# Minibinder variants against a DksA C4-type domain-containing protein

Target sequence: MIHMRDKRAIIIKKPNLQRVRNSLRVIFYQAARSERKKFYNAWRSFLFSSDGTRRDISEFSPDELKEFRAFQSKEENLGSIIRRSILMCVSCGRGDQDMVYNKSYDAWYCTECYDLHHRHAKKRVRNQSQAHEDTTMDELSESFL

Starting binder sequence: SLERLFELFLKLMELYEEIKDDPEKLKEFDRRANKAFDELEKEPPNLEKAMEIMEKQIKEMEEKQ

Backbone model:
């Protein structure tokens, strides 16, 4: 019996990257975009009256507000799946090496960034007031977690 | 949901890595995985059945390890 490894991490080795990238693109990226379009049509039907007038959210009943927030949550979830279908490290932007999907953060990391994150996790209590770097900083919160 | 399907797909790919050097296991893996993908390619996609197939495949592969 192989005992459970870190069930929060799924590792994709370099030789399989292209197959996984292609599959993510064909199966999940396109499906998630299609579901988002269907969802968005439903949300637009909720937000506009039959005569095309935008509904005033301040006039929503408590039940309607609950439904509105459910729409918002579903939109964010679908957007998240689309972002995660792109096999690219959220910290450094590379995707040409062994990759780790971290289920706790719902994000891809290269192994180097993943290891660094674990090494510094407890020290990140205080936000790094890193110098304001001209390089594109990855604001995806890795250094804060 | 698509989120669950995404997780199952990634788990299958991780299991694939463990058997990729065994042609007979790989053939059986592909056969079962493709049944789930066939459900996803239907119009409309049958997400529940695809996930059911993937879950069963994963469970059986993990029990053999």
């Amino acid at each position: 019996m192989i005992h459970m490894r870190d069930k929060r991490a799924i590792i994709i080795k370099k030789p399989n990257l292209q197959r996984v990238r292609n599959s993510l693109r064909v199966i999940f990226y396109q499906a998630a975009r299609s579901e988002r379009k269907k969802f968005y049509n439903a949300w637009r039907s909720f937000l506009f009256s039959s005569d095309g007038t935008r509904r005033d959210i301040s006039e929503f009943s408590p039940d309607e507000l609950k439904e509105f927030r459910a729409f918002q949550s579903k939109e964010e979830n679908l957007g998240s799946i689309i972002r995660r279908s792109i096999l690219m490290c959220v910290s450094c932007g590379r995707g040409d090496q062994d990759m780790v999907y971290n289920k706790s953060y719902d994000a891809w990391y290269c192994t180097e960034c993943y290891d660094l994150h674990h090494r510094h996790a407890k020290k990140r209590v205080r936000n790094q007031s890193q110098a304001h770097e001209d390089t594109t900083m990855d604001e995806l919160s890795e250094s804060f977690l | 949901s698509l989120e669950r399907l995404f997780e199952l797909f990634l788990k299958l790919m991780e299991l694939y890595e463990e058997i990729k050097d065994d042609p007979e296991k790989l053939k059986e893996f592909d056969r079962r995985a493709n049944k789930a993908f066939d459900e996803l390619e239907k119009e409309p996609p049958n997400l529940e059945k695809a996930m059911e197939i993937m879950e069963k495949q994963i469970k059986e592969m993990e029990e053999k390890q």

All structures and outcomes below were predicted computationally, and none was tested by experiment.

## 1. L2E, E14I, Y16N

The replacements L2E, E14I and Y16N were annotated as affinity-reducing in the prediction. In the binder's first helix, L2 had packed against target A31, A32, E35 and I81, E14 against target I10, and Y16 against target N16 and R19, with a hydrogen bond to R19. The variant could not be placed reliably. A carboxylate near target E35 was one plausible cost, and the starting design remained the parent sequence.

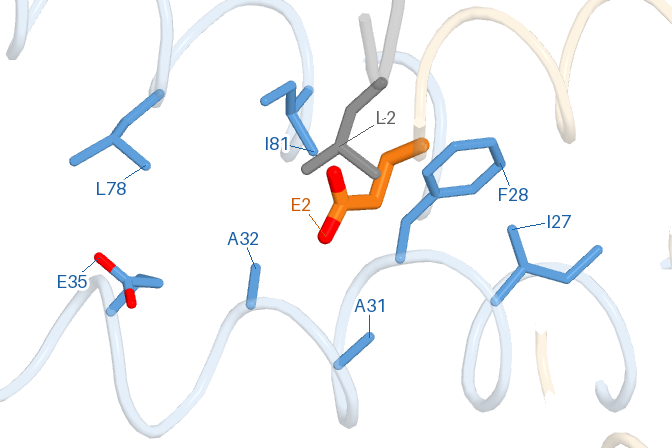
L2E beside target I27, A31, A32, E35 and I81, with the old side chain gray, the new one orange and target residues blue. Each close-up shows one of several predicted models, with close polar atoms joined by dashes; the description keeps to bonds found in a majority of the models.

## 2. L10S, Y16E

Once L10S and Y16E were in the sequence, predicted affinity was lower. Binder L10, midway along helix 1, had rested on target I10 and Y101, while binder Y16 had met target N16 and R19. No dependable complex emerged. Serine was probably too small and polar to cover the hydrophobic pair, although its effect was not separated from that of Y16E.

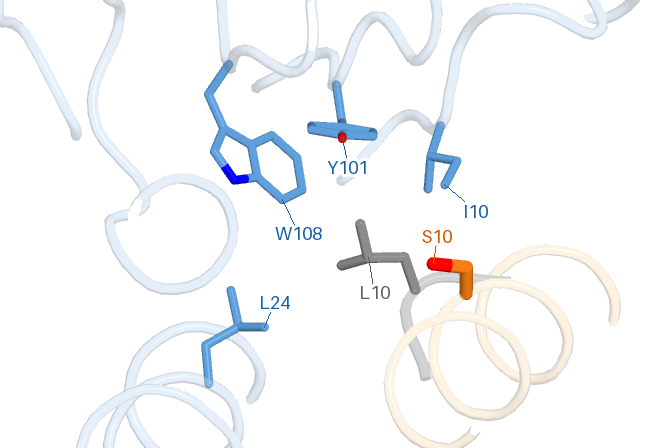
L10S with target I10, L24, Y101 and W108.

## 3. L10Q, E14D, Y16R

The L10Q, E14D, Y16R variant was built from the parent sequence and was modelled as the weaker binder. Its position on the target was unresolved. Glutamine made binder position 10 polar, aspartate shortened the side chain that had reached target I10, and arginine put a positive charge where tyrosine had bonded to target R19. Any of these could have contributed.

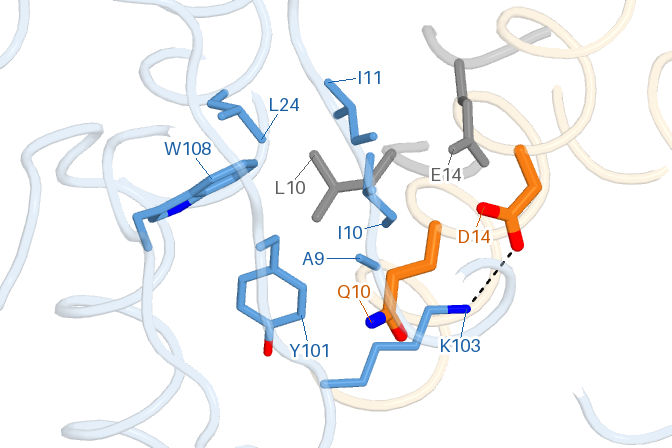
L10Q and E14D among target I10, I11, L24, Y101 and K103.

## 4. L2G, E3D, E14K

The interface with L2G, E3D and E14K was predicted to be worse than that of the parent sequence. Binder E3 had touched target I81 and formed a salt bridge with target R84, which the shorter aspartate might not reach. Glycine removed the packing side chain at binder position 2 and may have frayed the helix, while lysine reversed the charge beside target I10. No reliable structure was available to check these ideas.

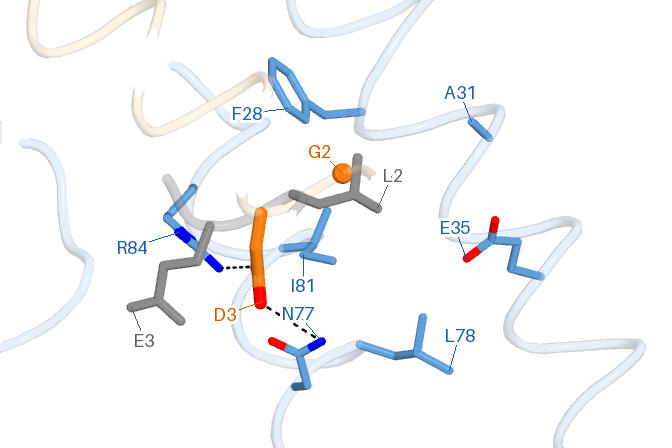
L2G and E3D near target A31, E35, N77, I81 and R84.

## 5. L2Y, F6Q, Q65K

With L2Y, F6Q and Q65K made, binding was expected to be poorer. Binder F6 had sat among target L24, F28, R84 and Y101, whereas the binder's terminal Q65 had no lasting contact. The variant found no convincing placement. Exchanging a well-surrounded ring for an amide seemed the likeliest cost, though tyrosine might also have crowded the site of binder L2.

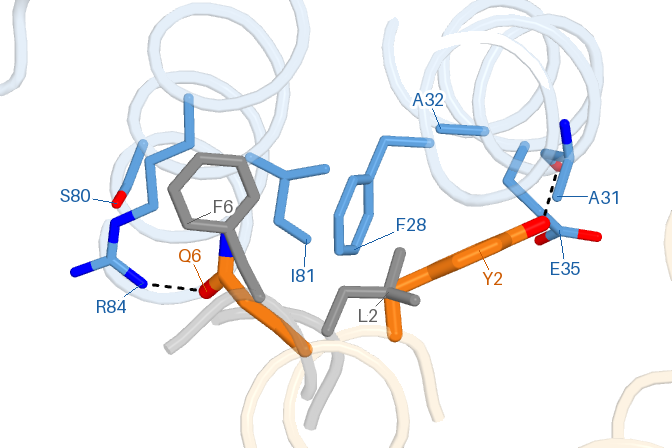
L2Y and F6Q beside target F28, A31, E35, I81 and R84.

## 6. E3D, L10P

The computed annotation for E3D with L10P was affinity-reducing. Proline lacks a backbone amide hydrogen, so it may have distorted helix 1 as well as removing the leucine contacts with target I10 and Y101. Aspartate again shortened the salt-bridge partner of target R84. The bound arrangement remained uncertain.

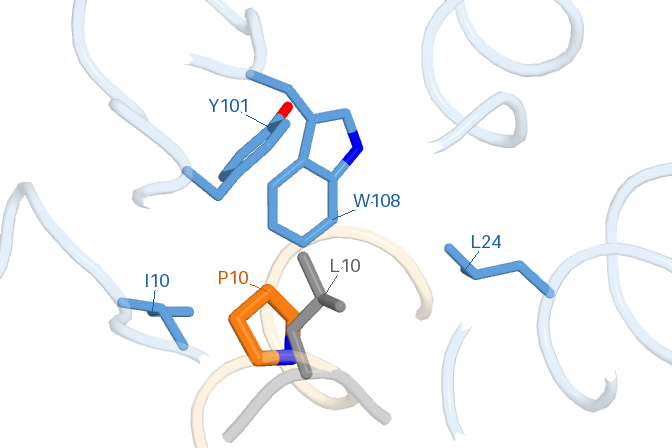
L10P laid onto the earlier design's pose, with target I10, L24, Y101 and W108.

## 7. L10A, E17V

Once L10A and E17V were introduced, modelled affinity fell. Alanine suits a helix but offers little surface to target I10 and Y101. Valine could not supply the hydrogen bond that binder E17, late in helix 1, had made to target N16. Without a trustworthy complex, both losses stayed possible explanations.

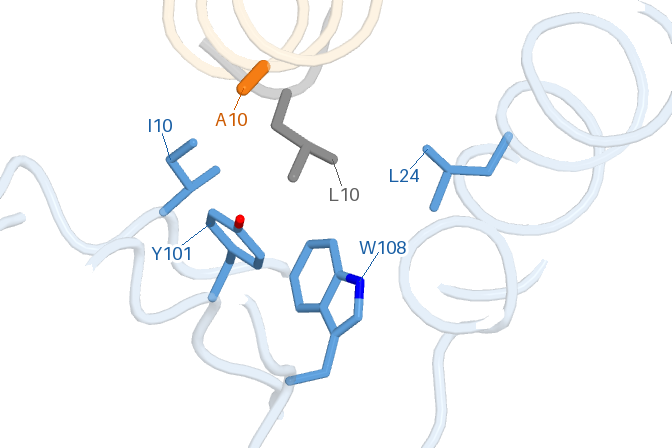
L10A facing target I10, L24, Y101 and W108.

## 8. L2R, E17L, K49E

Built from the parent sequence, the L2R, E17L, K49E variant was predicted to bind more weakly. Arginine might have paired with target E35, but no stable placement supported this, and its charge may have suited target A31, A32 and I81 poorly. Leucine removed a hydrogen-bonding partner of target N16. Binder K49, in helix 3, had made no consistent contact.

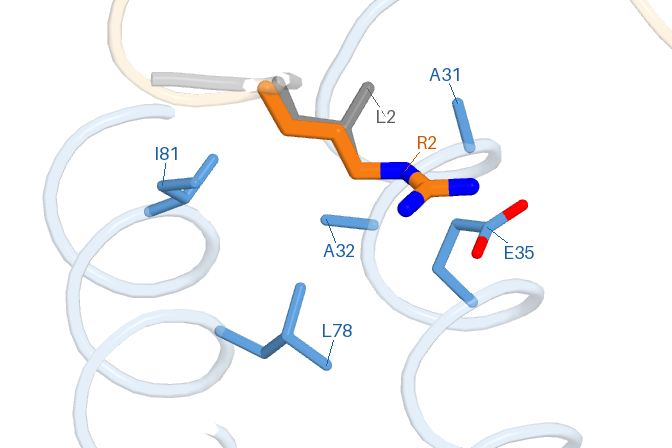
L2R overlaid on the earlier design's pose, near target A31, A32, E35, L78 and I81.

## 9. F9L, P44F

The computed interface for F9L with P44F was worse than the parent's. Binder F9 had lain against target S23, L24 and F28, while binder P44 occupied a loop with no sustained contact. Leucine kept position 9 hydrophobic but smaller, and losing proline may have loosened the loop. The variant's orientation was unresolved, so the contacts did not settle the cause.

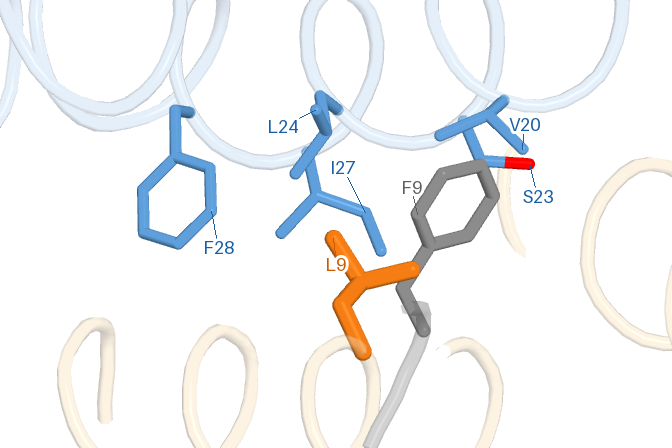
F9L beside target V20, S23, L24, I27 and F28.

## 10. L10K, E17A, F37L

When L10K, E17A and F37L were made, predicted binding was poorer. Lysine brought charge to the position facing target I10 and Y101, and alanine gave up the hydrogen bond to target N16. In helix 2, leucine replaced a ring that had leaned on target I27. Each was a plausible cost, but no secure complex distinguished them. The starting design was still the parent sequence.

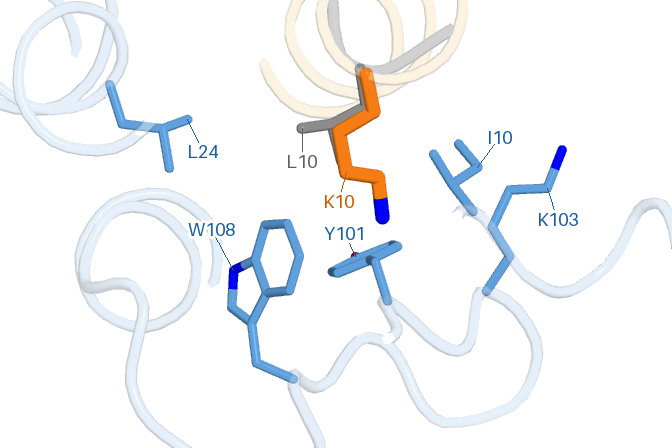
L10K placed on the earlier design's pose, with target I10, L24, Y101, K103 and W108.

## 11. F9Y, Y16S, A33V

The prediction annotated F9Y, Y16S and A33V together as affinity-enhancing. Binder Y9 exchanged the phenylalanine's contacts with target L24 and F28 for V20 and I27, and it kept target S23, now with a hydrogen bond. Binder S16 only grazed target N16 and no longer held R19, which binder V33 in helix 2 just brushed.

Elsewhere, binder E7, M13 and F37 gained contacts with target K103, N16 and S23 respectively, while binder L5 left target F28. The new hydrogen bond and redistributed packing may have outweighed the loss of the ring at position 16, but no replacement was isolated. All three were carried forward in the new parent sequence.

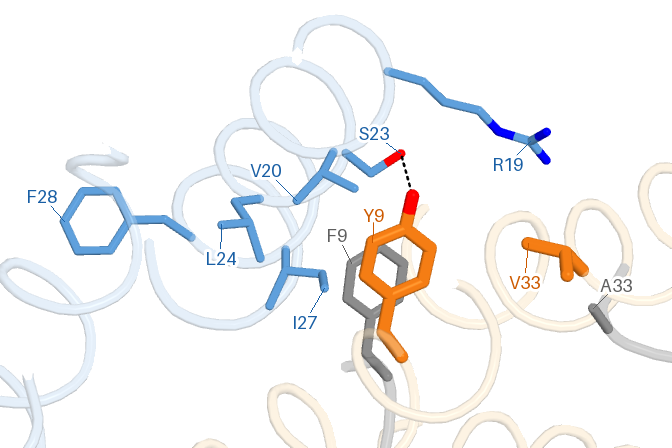
F9Y and A33V with target R19, V20, S23, L24, I27 and F28.

## 12. L2E, Y9L, D30L

Once L2E, Y9L and D30L were in the sequence, predicted affinity was far lower. Binder L2 had covered target A31, A32 and I81, a nonpolar patch unlikely to welcome glutamate. The new leucines could form neither the hydrogen bond from binder Y9 to target S23 nor the salt bridge from binder D30 to target R19. No credible placement was found, and the individual costs remained unknown.

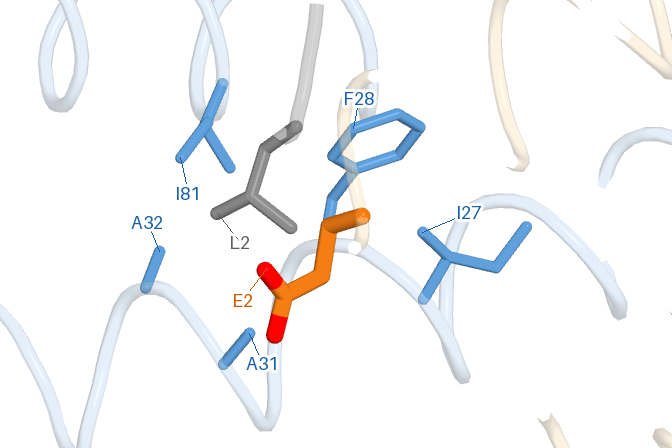
L2E near target I27, F28, A31, A32 and I81.

## 13. L2I, F29Y

The L2I, F29Y variant, built from the parent sequence, was the weaker binder in the prediction. Binder I2 kept target A31, A32 and I81 and added E35, while binder Y29 in helix 2 skimmed target R19 just as phenylalanine had. The losses lay elsewhere: binder L5, E7 and E17 parted from target I27, K103 and K13 respectively. The β-branched isoleucine may have altered how helix 1 sat, but the local contacts did not explain the decline.

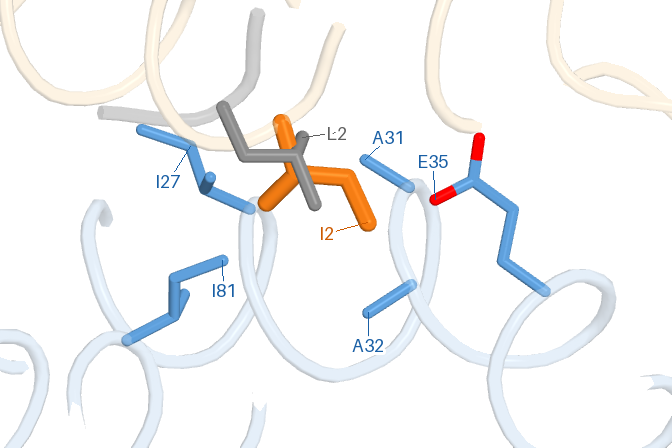
L2I among target I27, A31, A32, E35 and I81.

## 14. E3L, L5Y, E7R

The modelled interface for E3L, L5Y and E7R was far worse than the parent's. Binder E3, L5 and E7 had contacted target R84, I27 and K103 respectively. Removing two acids and adding arginine near those basic residues probably made the electrostatics less favorable, and tyrosine may have been too bulky beside target I27. The variant had no well-defined bound position.

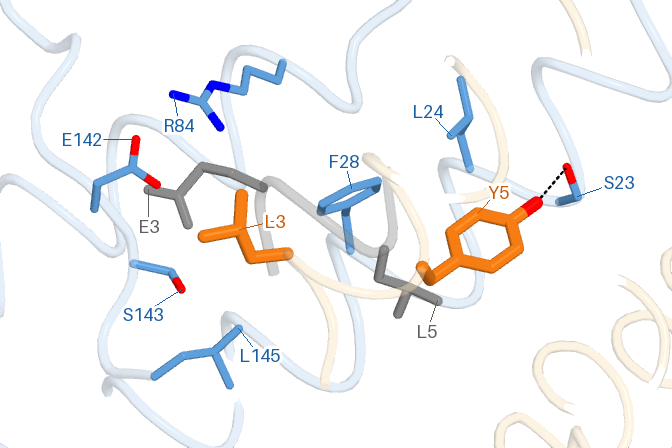
E3L and L5Y with target S23, L24, F28, R84 and E142.

## 15. L2I, F37R, L47I

With L2I, F37R and L47I made, binding was expected to be much poorer. Binder F37 had spread across target S23, V26 and I27, and binder L2 and L47, the latter in helix 3, had both touched target A31. No reliable complex resulted. Since L2I had earlier allowed a defined complex, a charged arginine on that largely nonpolar surface was the leading suspect, though it was not tested alone.

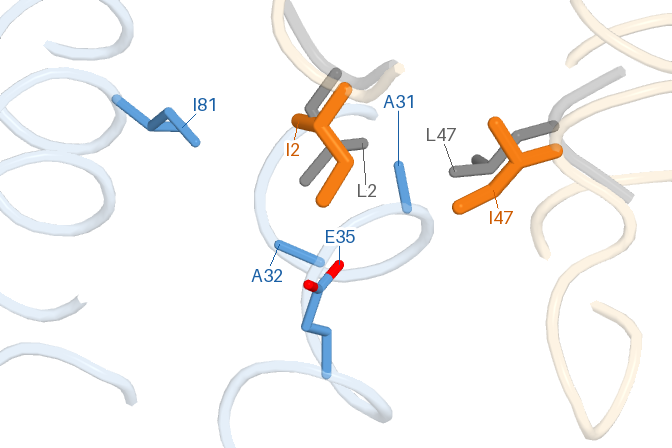
L2I and L47I beside target A31, A32, E35 and I81.

## 16. S16Y, V33F

The predicted annotation for S16Y with V33F was affinity-reducing. The restored binder Y16 packed against target N16 without recovering its hydrogen bond to R19, and binder F33 lost valine's light touch on that arginine. Binder E7 and M13 also lost target K103 and N16 respectively. The two larger side chains may have disturbed neighboring packing for little return, and neither was kept.

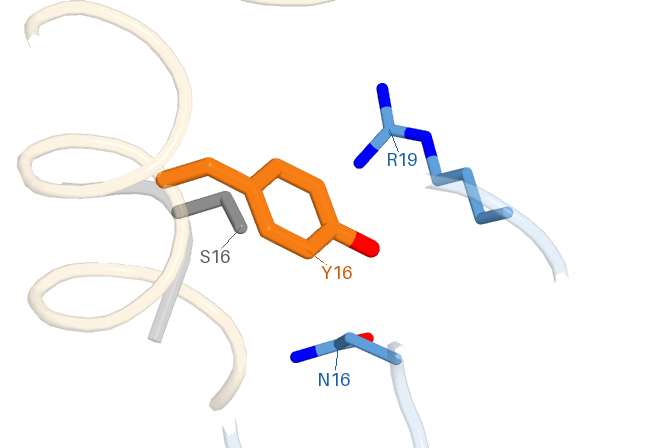
S16Y with target N16 and R19.

## 17. Y9L, M13F

Once Y9L and M13F were in the sequence, predicted affinity was far higher. Binder M13, in helix 1, had contacted target N16, R19 and V20; phenylalanine kept N16 and V20, left R19 and reached I12 on a target strand. Binder L9 settled against target L24, giving up tyrosine's contacts with V20, S23 and I27, including the hydrogen bond.

The binder also shifted on the target. Its L2 gained target I27 and Q30 and left A32, its F6 gained target I27, and its E7 and L10 lost target K103 and W108 respectively. Leucine at position 9 had appeared in two losing variants, so its value probably depended on context, perhaps on letting the new ring settle nearby. Both replacements entered the parent sequence.

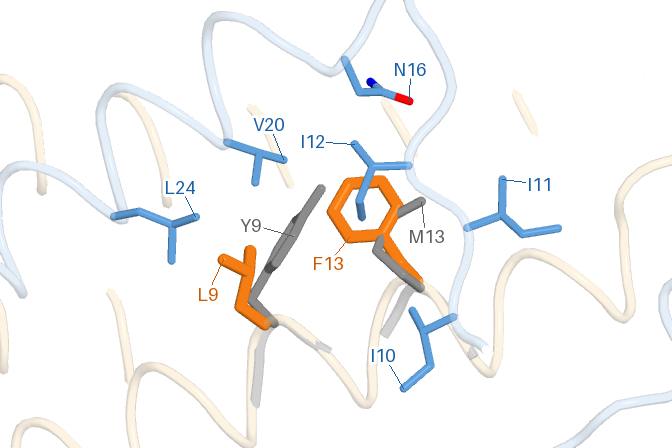
M13F and Y9L, with the old binder laid onto the new pose, beside target I10, I12, N16, V20 and L24.

## 18. L2E, L10E, F13K

The L2E, L10E, F13K variant was built from this parent sequence and was modelled as a much weaker binder. Binder L2 had met target I27, Q30 and A31, binder L10 had covered target I10 and Y101, and binder F13 had engaged target I12, N16 and V20. All three became charged, and no dependable placement remained. The cost of stripping water from charges at these mostly nonpolar sites was a likely reason.

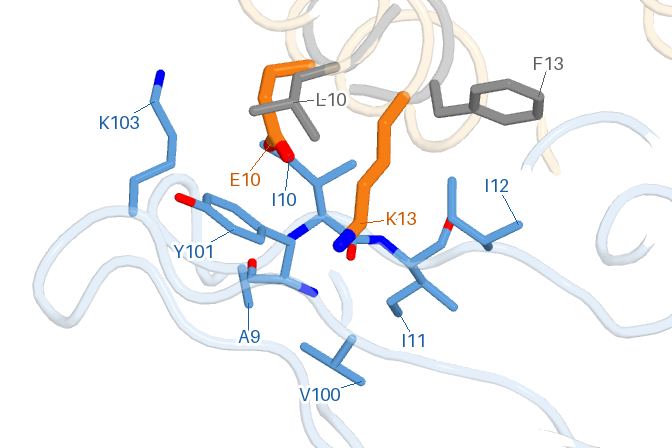
F13K and L10E superimposed on the earlier design's pose, with target I10, I12, Y101 and K103.

## 19. F6H, F13M

The interface with F6H and F13M was predicted to be far worse than the parent's. Binder F6 had nestled among target L24, I27, R84 and Y101, where histidine offered a smaller, more polar ring. Methionine removed the binder ring that had reached target I12. The complex was unresolved, suggesting that one or both phenylalanines were important, and the parent sequence was retained.

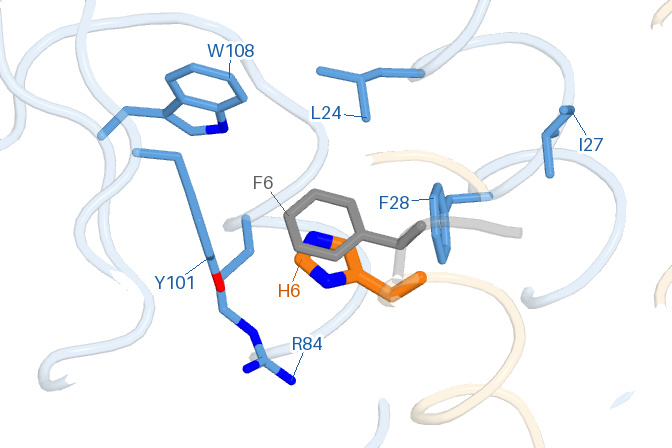
F6H among target L24, I27, F28, R84, Y101 and W108.

## The best design and what the target wants

Variant 17 was the best overall, with a confidently modelled interface and far better predicted binding than the starting design. Its net replacements were F9L, M13F, Y16S and A33V.

Final binder sequence: SLERLFELLLKLFELSEEIKDDPEKLKEFDRRVNKAFDELEKEPPNLEKAMEIMEKQIKEMEEKQ

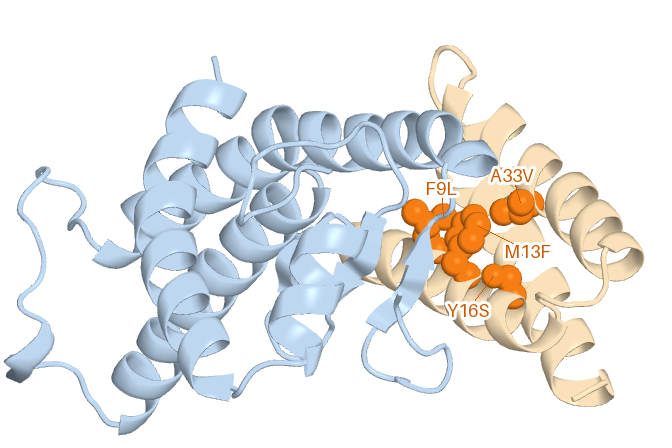
The whole final complex, with the target pale blue, the binder pale orange and side chains that differ from the start as orange spheres.

The predictions favored a hydrophobic face along binder helix 1. This meant leucine at position 2 against target I27, Q30 and A31, leucine at 5 against target I27, phenylalanine at 6 among target L24, I27, R84 and Y101, and leucine at 10 over target I10 and Y101. The largest gain came from pairing leucine at 9, against target L24, with phenylalanine at 13, against target I12, N16 and V20. From helix 2, binder F37 and L40 added packing around target S23, and small side chains sufficed at binder positions 16 and 33.

Acidic residues bordered this face in the favored model. Binder E7 formed a salt bridge with target R84, binder D38 and E41 did so with target R19, and binder D30 and E41 hydrogen-bonded to target N16 and N22 respectively. Their individual contributions were not tested.

The predictions disfavored variants with charged or polar residues at binder positions 2, 6, 10, 13 or 37, alanine or proline at 10, large rings at both 16 and 33, or loss of the acids at 3 and 7. Every variant combined replacements, so these preferences were better supported as a pattern than as rules for single residues.